# Mutating a minibinder against a Micrococcaceae polyketide cyclase family protein

The target was a Micrococcaceae protein annotated as polyketide cyclase / dehydrase and lipid transport, possibly a single domain of it.

Target sequence: MPTIEESILIHKTPQEVFDYVTAPSSPPEWDTAIIDYRQDDVVPHVGSRSTGTTKVLGRRIEWTVEVREYDPPHRIVSRSVQSPLQFTVAFSTKAQEGGTLFTVRLETESGLGGVFGRIADPLVAAAYARSTRANLETLAEILTEHEK

Starting minibinder sequence: DEERRRLERRVRSFTAKFVNVIDVLAESRRRVRRRGGGSEDSEEELEELVAFAEEMEKFFLKNVYDTTGGQDPELIRMAEEVARRQRERFLNA

A model of the two together, with the target as the first chain:
Amino acid sequence: MPTIEESILIHKTPQEVFDYVTAPSSPPEWDTAIIDYRQDDVVPHVGSRSTGTTKVLGRRIEWTVEVREYDPPHRIVSRSVQSPLQFTVAFSTKAQEGGTLFTVRLETESGLGGVFGRIADPLVAAAYARSTRANLETLAEILTEHEK
Amino acid sequence: DEERRRLERRVRSFTAKFVNVIDVLAESRRRVRRRGGGSEDSEEELEELVAFAEEMEKFFLKNVYDTTGGQDPELIRMAEEVARRQRERFLNA
Repeated sequence: MPTIEESILIHKTPQEVFDYVTAPSSPPEWDTAIIDYRQDDVVPHVGSRSTGTTKVLGRRIEWTVEVREYDPPHRIVSRSVQSPLQFTVAFSTKAQEGGTLFTVRLETESGLGGVFGRIADPLVAAAYARSTRANLETLAEILTEHEK
Repeated sequence: DEERRRLERRVRSFTAKFVNVIDVLAESRRRVRRRGGGSEDSEEELEELVAFAEEMEKFFLKNVYDTTGGQDPELIRMAEEVARRQRERFLNA
């Protein structure tokens, strides 16, 4: 089962980071592969749903996720309830010296190769990990943009 | 001003993602060539890697063009140069 986990230090409090990443408008701003995003609730809770489309590696993946854990400002976990590829995504924060360590963890239940043809799952997973890293760098820029 | 910064951030993100994907594919190409030298399975795998890299290049350039609305010749030129350099790196891997 492929697992991708990436972290970045952001010079903001855990609450500031968590509020932004759970806000209805934020996901397409920092994860540039997401389009058509809609979050049902302004402030999430367990059971809240979001829908969207991810344009990944030339493919459009339409998904619906449901929040399974919600522990602000520390953690939110969402799981796909409708998607061609079943996944669980977790955002977590940990206070650290100088800010917040923000972590994204993505777990998929089936191999990725079927969605991307004959490209091996480890290769797709490696590409996704680096893309997730790029998203986190964008997020950090957004959150610290006005402090410069 | 803020729209310009947002636009540049998005293009940097697309660029970073593209560069990263091509780097992964280039390493895979090197690995396959070391392993399989001349076998039918190796040649087919190499062809698939080339086709995938070409798709990623097209996807990258389309994202930049769509994001700029075709209205930013400097950002488009920079993206095209990145694509050219990454293609060379991949093919020489």

The binder's first helix lay along the target's Pro28 to Thr32 and Leu123 to Glu145, a mostly helical surface with nonpolar Leu123 at one end and acidic Glu141 and Glu145 at the other. Its second helix met the target's Lys55 to Arg59 and the loop carrying Arg118 and Ile119.

All structures and binding outcomes here were computed, and none was measured. Each variant was compared with the parent sequence, meaning the best design up to that point.

## R6K+R12H+E55R

Binder residues Arg6, Arg12 and Glu55 formed salt bridges with the target's Glu29, Glu141 and Arg59, respectively. The R6K+R12H+E55R change was predicted to hurt binding badly, and the parent was kept. No reliable complex emerged. Placing an arginine opposite Arg59 may have caused repulsion, although the mutations were not separated.

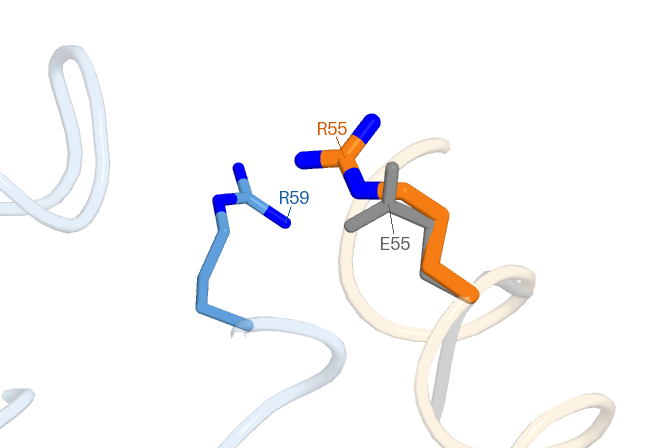
E55R is overlaid on the parent's pose near target Arg59, with the old side chain gray, the new one orange and target residues blue. Throughout, dashed lines are the polar contacts of just the one model drawn; the text goes by what most predictions agree on, which may be fewer bonds.

## F14I

Phe14, on the binder's first helix, rested against target Thr32. After F14I, the modelled binder held the target more tightly, and this variant became the parent. Isoleucine only grazed Thr32, so an aromatic ring seemed unnecessary here, but the contacts did not explain the gain.

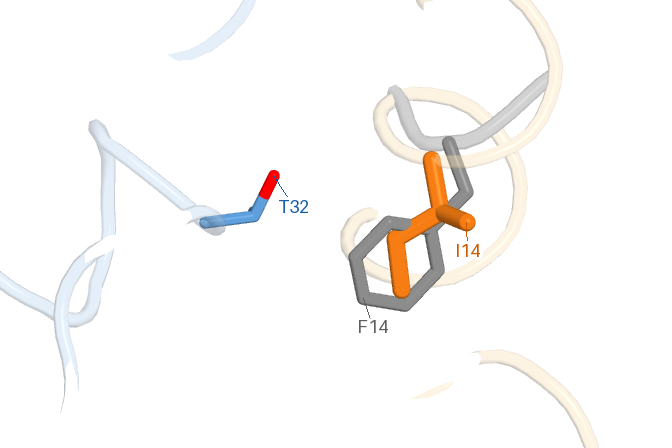
F14I is shown beside target Thr32.

## K17Q+F59H+D66Y

Binder Lys17 formed a salt bridge with target Asp31, hydrogen-bonded to Thr32 and Asn135, and lay against Ser131 and Ala134. On the second helix, Phe59 covered target Lys55 and Gly58, while Asp66 brushed Lys55. With the parent as baseline, K17Q+F59H+D66Y sharply lowered predicted affinity and was discarded. Its position on the target was uncertain. Neutral glutamine cannot pair charges with Asp31, which offered one possible reason.

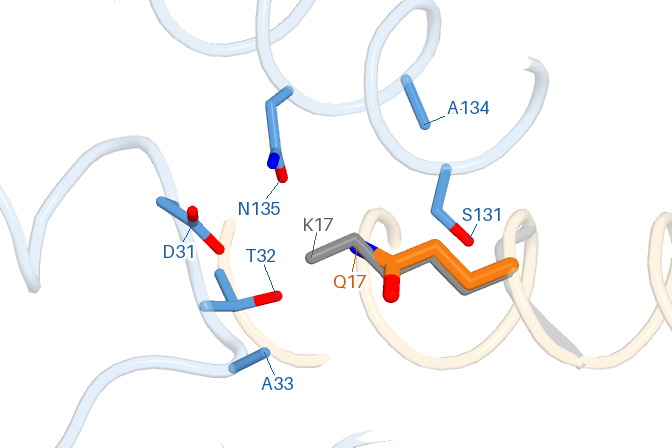
K17Q is overlaid on the parent's pose near target Asp31, Thr32 and Asn135.

## L25D

Leu25, on the binder's first helix, made a hydrophobic contact with target Leu123. The computed effect of L25D was a large reduction in binding, so leucine stayed. No dependable pose was found. Aspartate likely suffered because a charge pressed against leucine gives up water without gaining a partner.

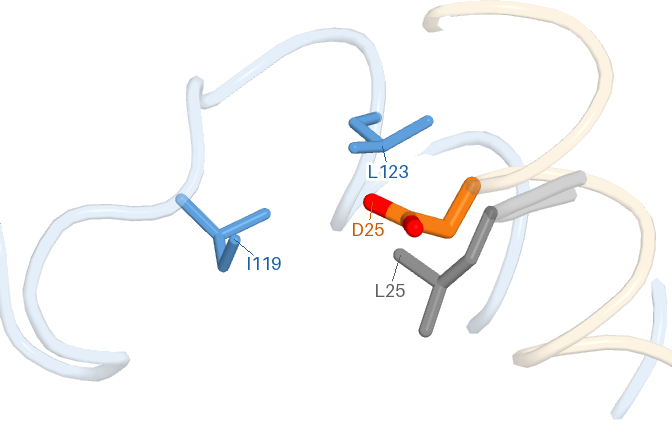
L25D is overlaid on the parent's pose near target Ile119 and Leu123.

## K17Q+E48W+F59L

Binder Lys17 paired with target Asp31, Glu48 leaned on Arg118 and formed a salt bridge with it, and Phe59 covered Lys55 and Gly58. According to the prediction, K17Q+E48W+F59L probably impaired binding severely, and it was dropped. The binder could not be placed with confidence. Suspicion fell again on glutamine at 17, but Phe59 had also changed both times.

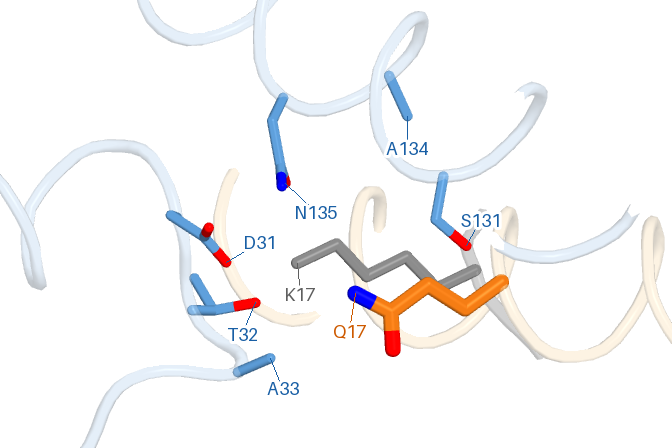
K17Q is shown near target Asp31, Thr32 and Asn135.

## D23G+V24L+E55Y

Binder Asp23 and Glu55 formed salt bridges with target Arg130 and Arg59, respectively, while Val24 nestled among Leu123, Ala126 and Arg130. The D23G+V24L+E55Y change greatly hurt modelled binding, leaving the parent in place. No trustworthy pose resulted. Lost charge pairing or crowding by the larger leucine could have been responsible.

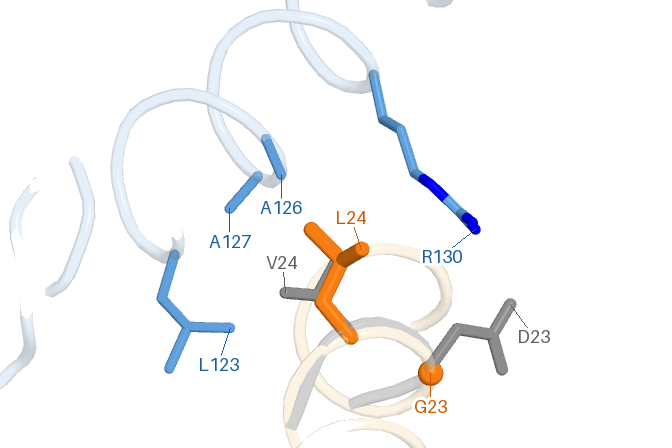
V24L and D23G are overlaid on the parent's pose near target Leu123, Ala126, Ala127 and Arg130.

## R9Y+L25G+E48D

Binder Arg9 stretched across target Thr138, Glu141 and Ile142 and paired with Glu145. Leu25 touched target Leu123, and Glu48 paired with Arg118. After R9Y+L25G+E48D, the binder was expected to hold on far more loosely, and the parent remained. The complex was poorly defined. Removing both a positive charge near the glutamates and a nonpolar side chain near Leu123 plausibly contributed.

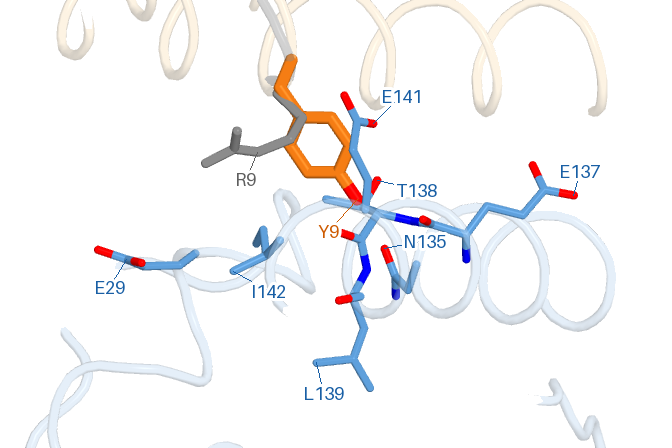
R9Y is overlaid on the parent's pose near target Thr138, Glu141 and Ile142.

## R12Q

Arg12, on the binder's first helix, formed a salt bridge with target Glu141. Relative to the parent, R12Q lowered predicted affinity steeply and was not kept. Glutamine removed the charge, but without a credible pose, the contacts could not establish why the drop was so large.

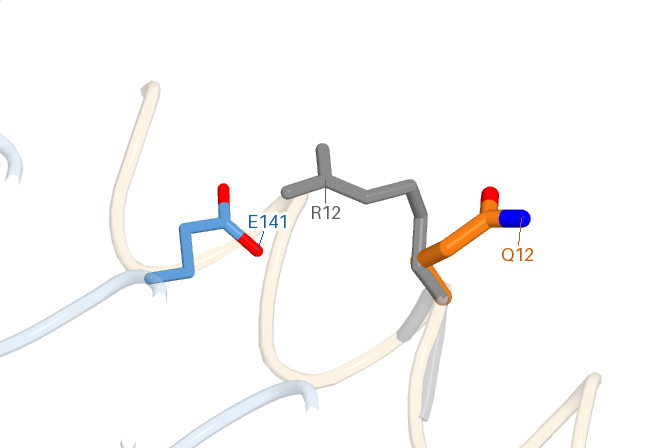
R12Q is overlaid on the parent's pose beside target Glu141.

## V21I+S28Q+F52V

Binder Val21 lightly touched target Leu57 and Ala127, Ser28 sat against Leu123, and Phe52 against Ile119. The modelled effect of V21I+S28Q+F52V was a large reduction in binding, so the parent stood.

Ile21 met its neighbors more fully and Val52 still reached Ile119, but Gln28 scarcely met Leu123. Elsewhere, binder Arg9 lost its packing against target Glu141, as did Lys17 against Ala134. A closer fit in one place may have shifted the whole helix.

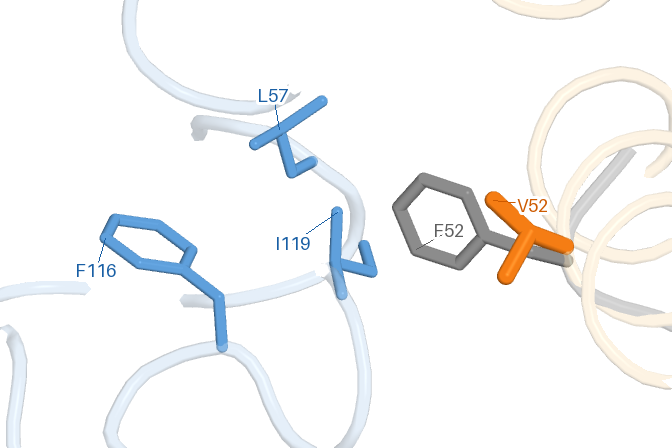
F52V is shown near target Leu57, Phe116 and Ile119.

## N20G+E47A+E48A

Binder Asn20 lay against target Arg130, Glu47 had no lasting target contact, and Glu48 formed its salt bridge with Arg118. N20G+E47A+E48A probably improved binding greatly, as computed, and became the parent.

Gly20 only skimmed Arg130, and Ala48 skimmed Ile119, with the salt bridge gone. Ala47 still had no steady partner. However, binder Ser13 gained a hydrogen bond to target Thr138, and Val21 settled against Ala127. Smaller side chains may have let the helices seat better, though no single mutation could be credited.

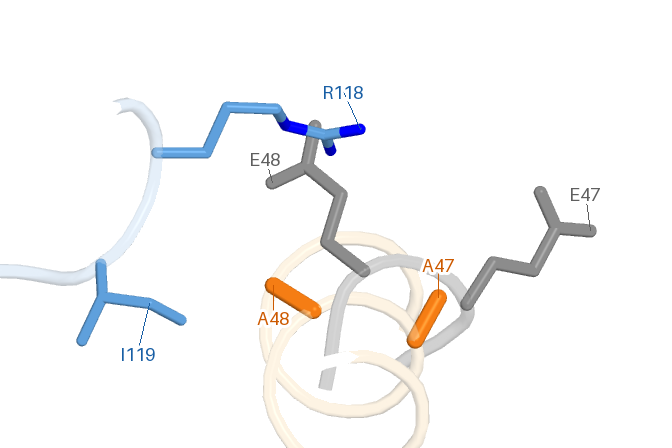
E48A and E47A are shown near target Arg118 and Ile119.

## K17Q+G20L+F59Y

Binder Lys17 paired with target Asp31, Gly20 just reached Arg130, and Phe59 covered Lys55 and Gly58. The K17Q+G20L+F59Y change was predicted to hurt binding heavily and was set aside. The docking was unreliable. Losing the lysine's charge or adding bulk beside Arg130 could each have mattered.

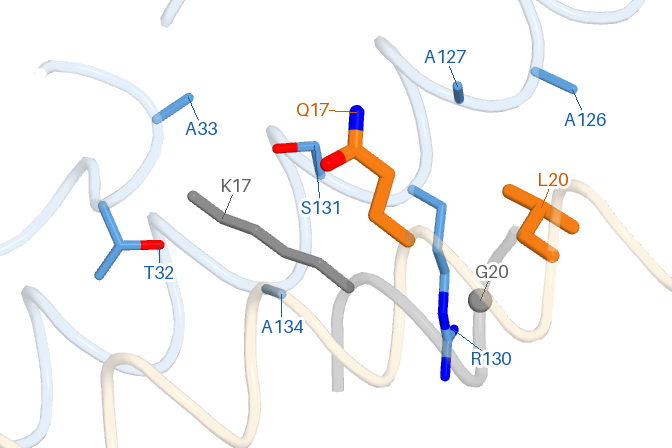
K17Q and G20L are shown near target Thr32, Arg130, Ser131 and Ala134.

## S13N+S28A+A51E

Binder Ser13 hydrogen-bonded to target Thr138, Ser28 touched Leu123, and Ala51 had no steady partner. After S13N+S28A+A51E, the binder was predicted to hold the target more tightly, and all three mutations were carried forward.

Asn13 hydrogen-bonded to Thr32, Asn135 and Thr138, a role suited to an amide that both donates and accepts. Ala28 kept the Leu123 contact, and Glu51 formed a salt bridge with Arg118. Binder Ala48 also came to rest on Arg118, while Val24 left Arg130. The new polar contacts plausibly shared in the gain.

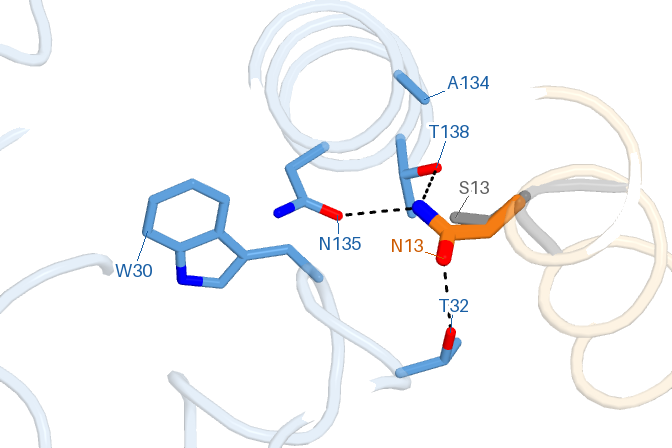
S13N is shown near target Thr32, Asn135 and Thr138.

## M56L

Met56, on the binder's second helix, rested on target Leu57. M56L kept computed affinity near the parent's baseline and was not adopted. Leucine made only slight contact with Leu57. Binder Asn13 gained a hydrogen bond to the backbone of target Trp30, Val24 regained Arg130, and Arg9 lost its packing against Glu141. These shifts may have offset one another.

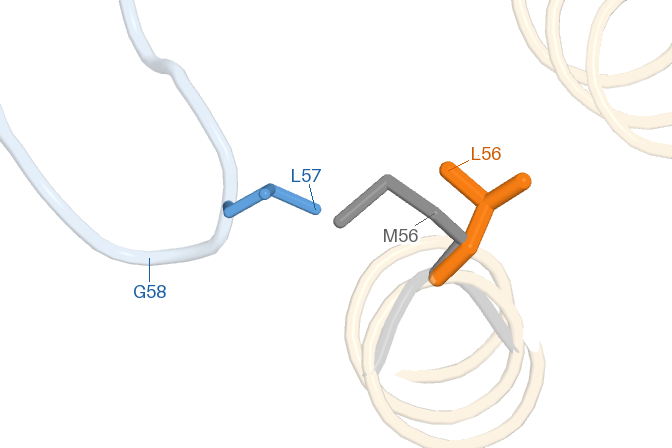
M56L is shown beside target Leu57 and Gly58.

## R12N

Binder Arg12 still formed its salt bridge with target Glu141. The predicted effect of R12N on binding was roughly neutral, and arginine was retained. Asparagine made no lasting target contact, so this parent apparently did not need the bridge. Lost charge alone was therefore a poor explanation for R12Q, although that variant had a different parent.

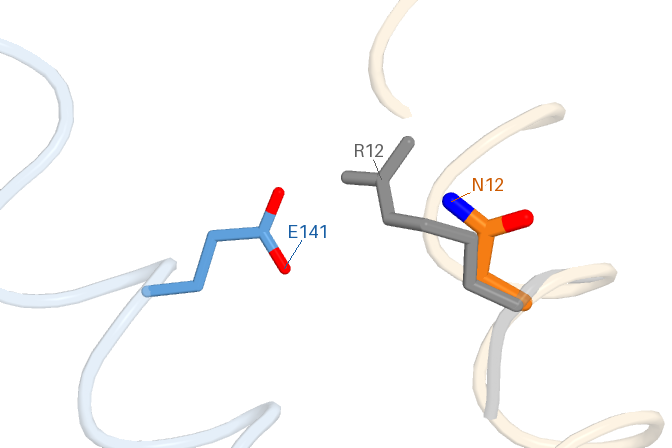
R12N is shown beside target Glu141.

## E2Y+F52K+F59Y

Binder Glu2 sat near the like-charged target Glu145, Phe52 touched Ile119, and Phe59 covered Lys55 and Gly58. E2Y+F52K+F59Y probably made little difference to modelled binding, and the parent was unchanged.

Tyr2 had no steady contact, Lys52 still touched Ile119 but approached positive Arg59, and Tyr59 retained only Lys55. Binder Asn13 gained hydrogen bonds to the backbone of target Trp30 and Thr32, and Val21 reached Leu57. Binder Leu25, Ala48 and Asn63 lost their contacts with Leu123, Arg118 and Lys55, respectively. One repulsion seemed to have been traded for another.

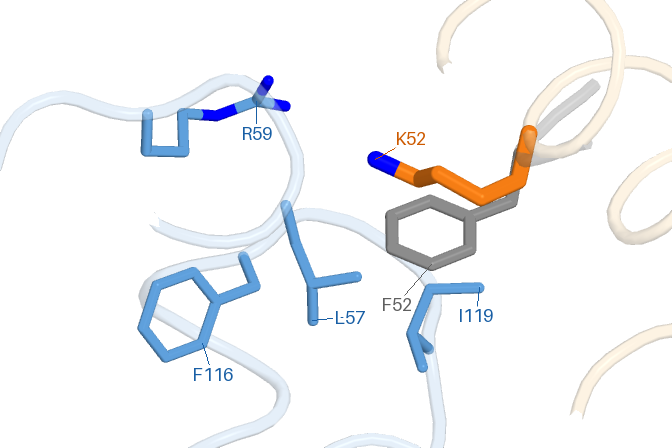
F52K is shown near target Leu57, Arg59, Phe116 and Ile119.

## R9E

Binder Arg9 lay across target Thr138, Glu141 and Ile142, with a salt bridge to Glu145. The R9E change severely hurt predicted binding, so arginine stayed. No convincing complex formed. Glutamate was likely repelled by the target's acidic patch and was also shorter than the side chain it replaced.

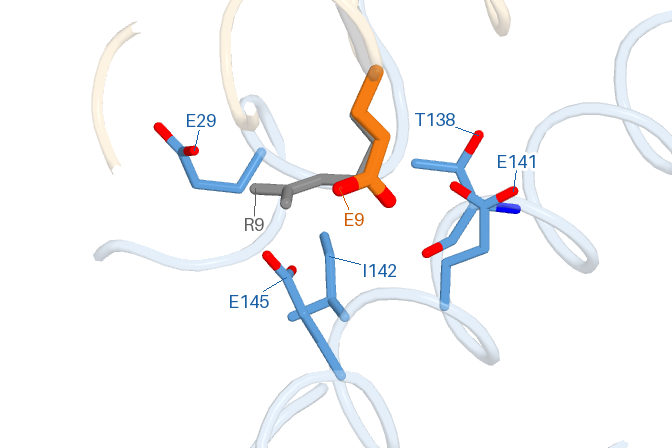
R9E is overlaid on the parent's pose near target Thr138, Glu141, Ile142 and Glu145.

## N13F

Binder Asn13 hydrogen-bonded to target Thr32, Asn135 and Thr138. After N13F, the binder was expected to hold on far more loosely, and the mutation was rejected. Its placement was uncertain. A phenyl ring cannot supply those hydrogen bonds and was probably too bulky for this polar spot.

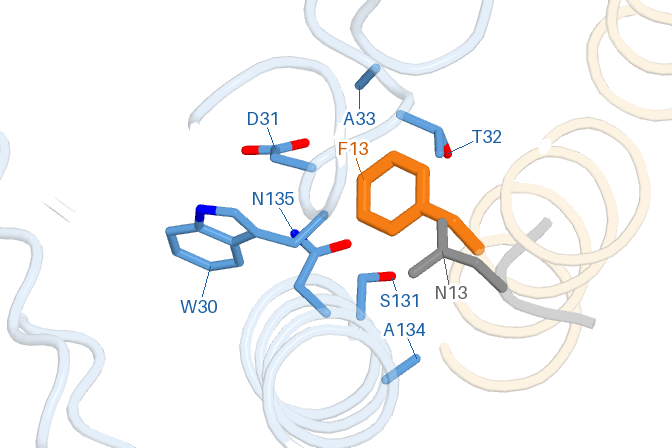
N13F is shown near target Thr32, Ala134 and Asn135.

## What the predictions favored

The best design combined F14I, N20G+E47A+E48A and S13N+S28A+A51E. It had a confidently modelled interface and far better predicted binding than the starting design.

Final sequence: DEERRRLERRVRNITAKFVGVIDVLAEARRRVRRRGGGSEDSEEELAALVEFAEEMEKFFLKNVYDTTGGQDPELIRMAEEVARRQRERFLNA

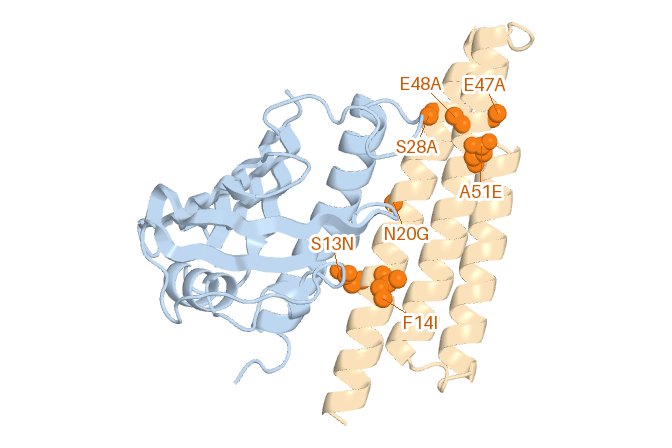
The final complex is shown with the target pale blue, the binder pale orange and the side chains that differ from the start as orange spheres.

The binder's first helix carried much of the interface. Single mutations favored a long, positive side chain at 9 facing target Glu141 and Glu145, a compact hydrogen-bonding one at 13 among Thr32, Asn135 and Thr138, and a nonpolar one at 25 against Leu123. Isoleucine was preferred to phenylalanine at 14, while position 12 gave mixed results.

Less directly, combined mutations favored lysine at binder position 17 opposite target Asp31, small residues at 20, 28, 47 and 48, and acids at 23, 51 and 55 opposite Arg130, Arg118 and Arg59. Binder Val21 and Val24 supplied nonpolar contact around target Ala127. Positions 52, 56 and 59 covered the region of target Ile119, Leu57 and Lys55 and tolerated some substitutions.

The predictions argued most clearly against an acid at 9 or 25 and a bulky aromatic at 13. They also disfavored every variant with glutamine at 17, although that mutation was never tested alone.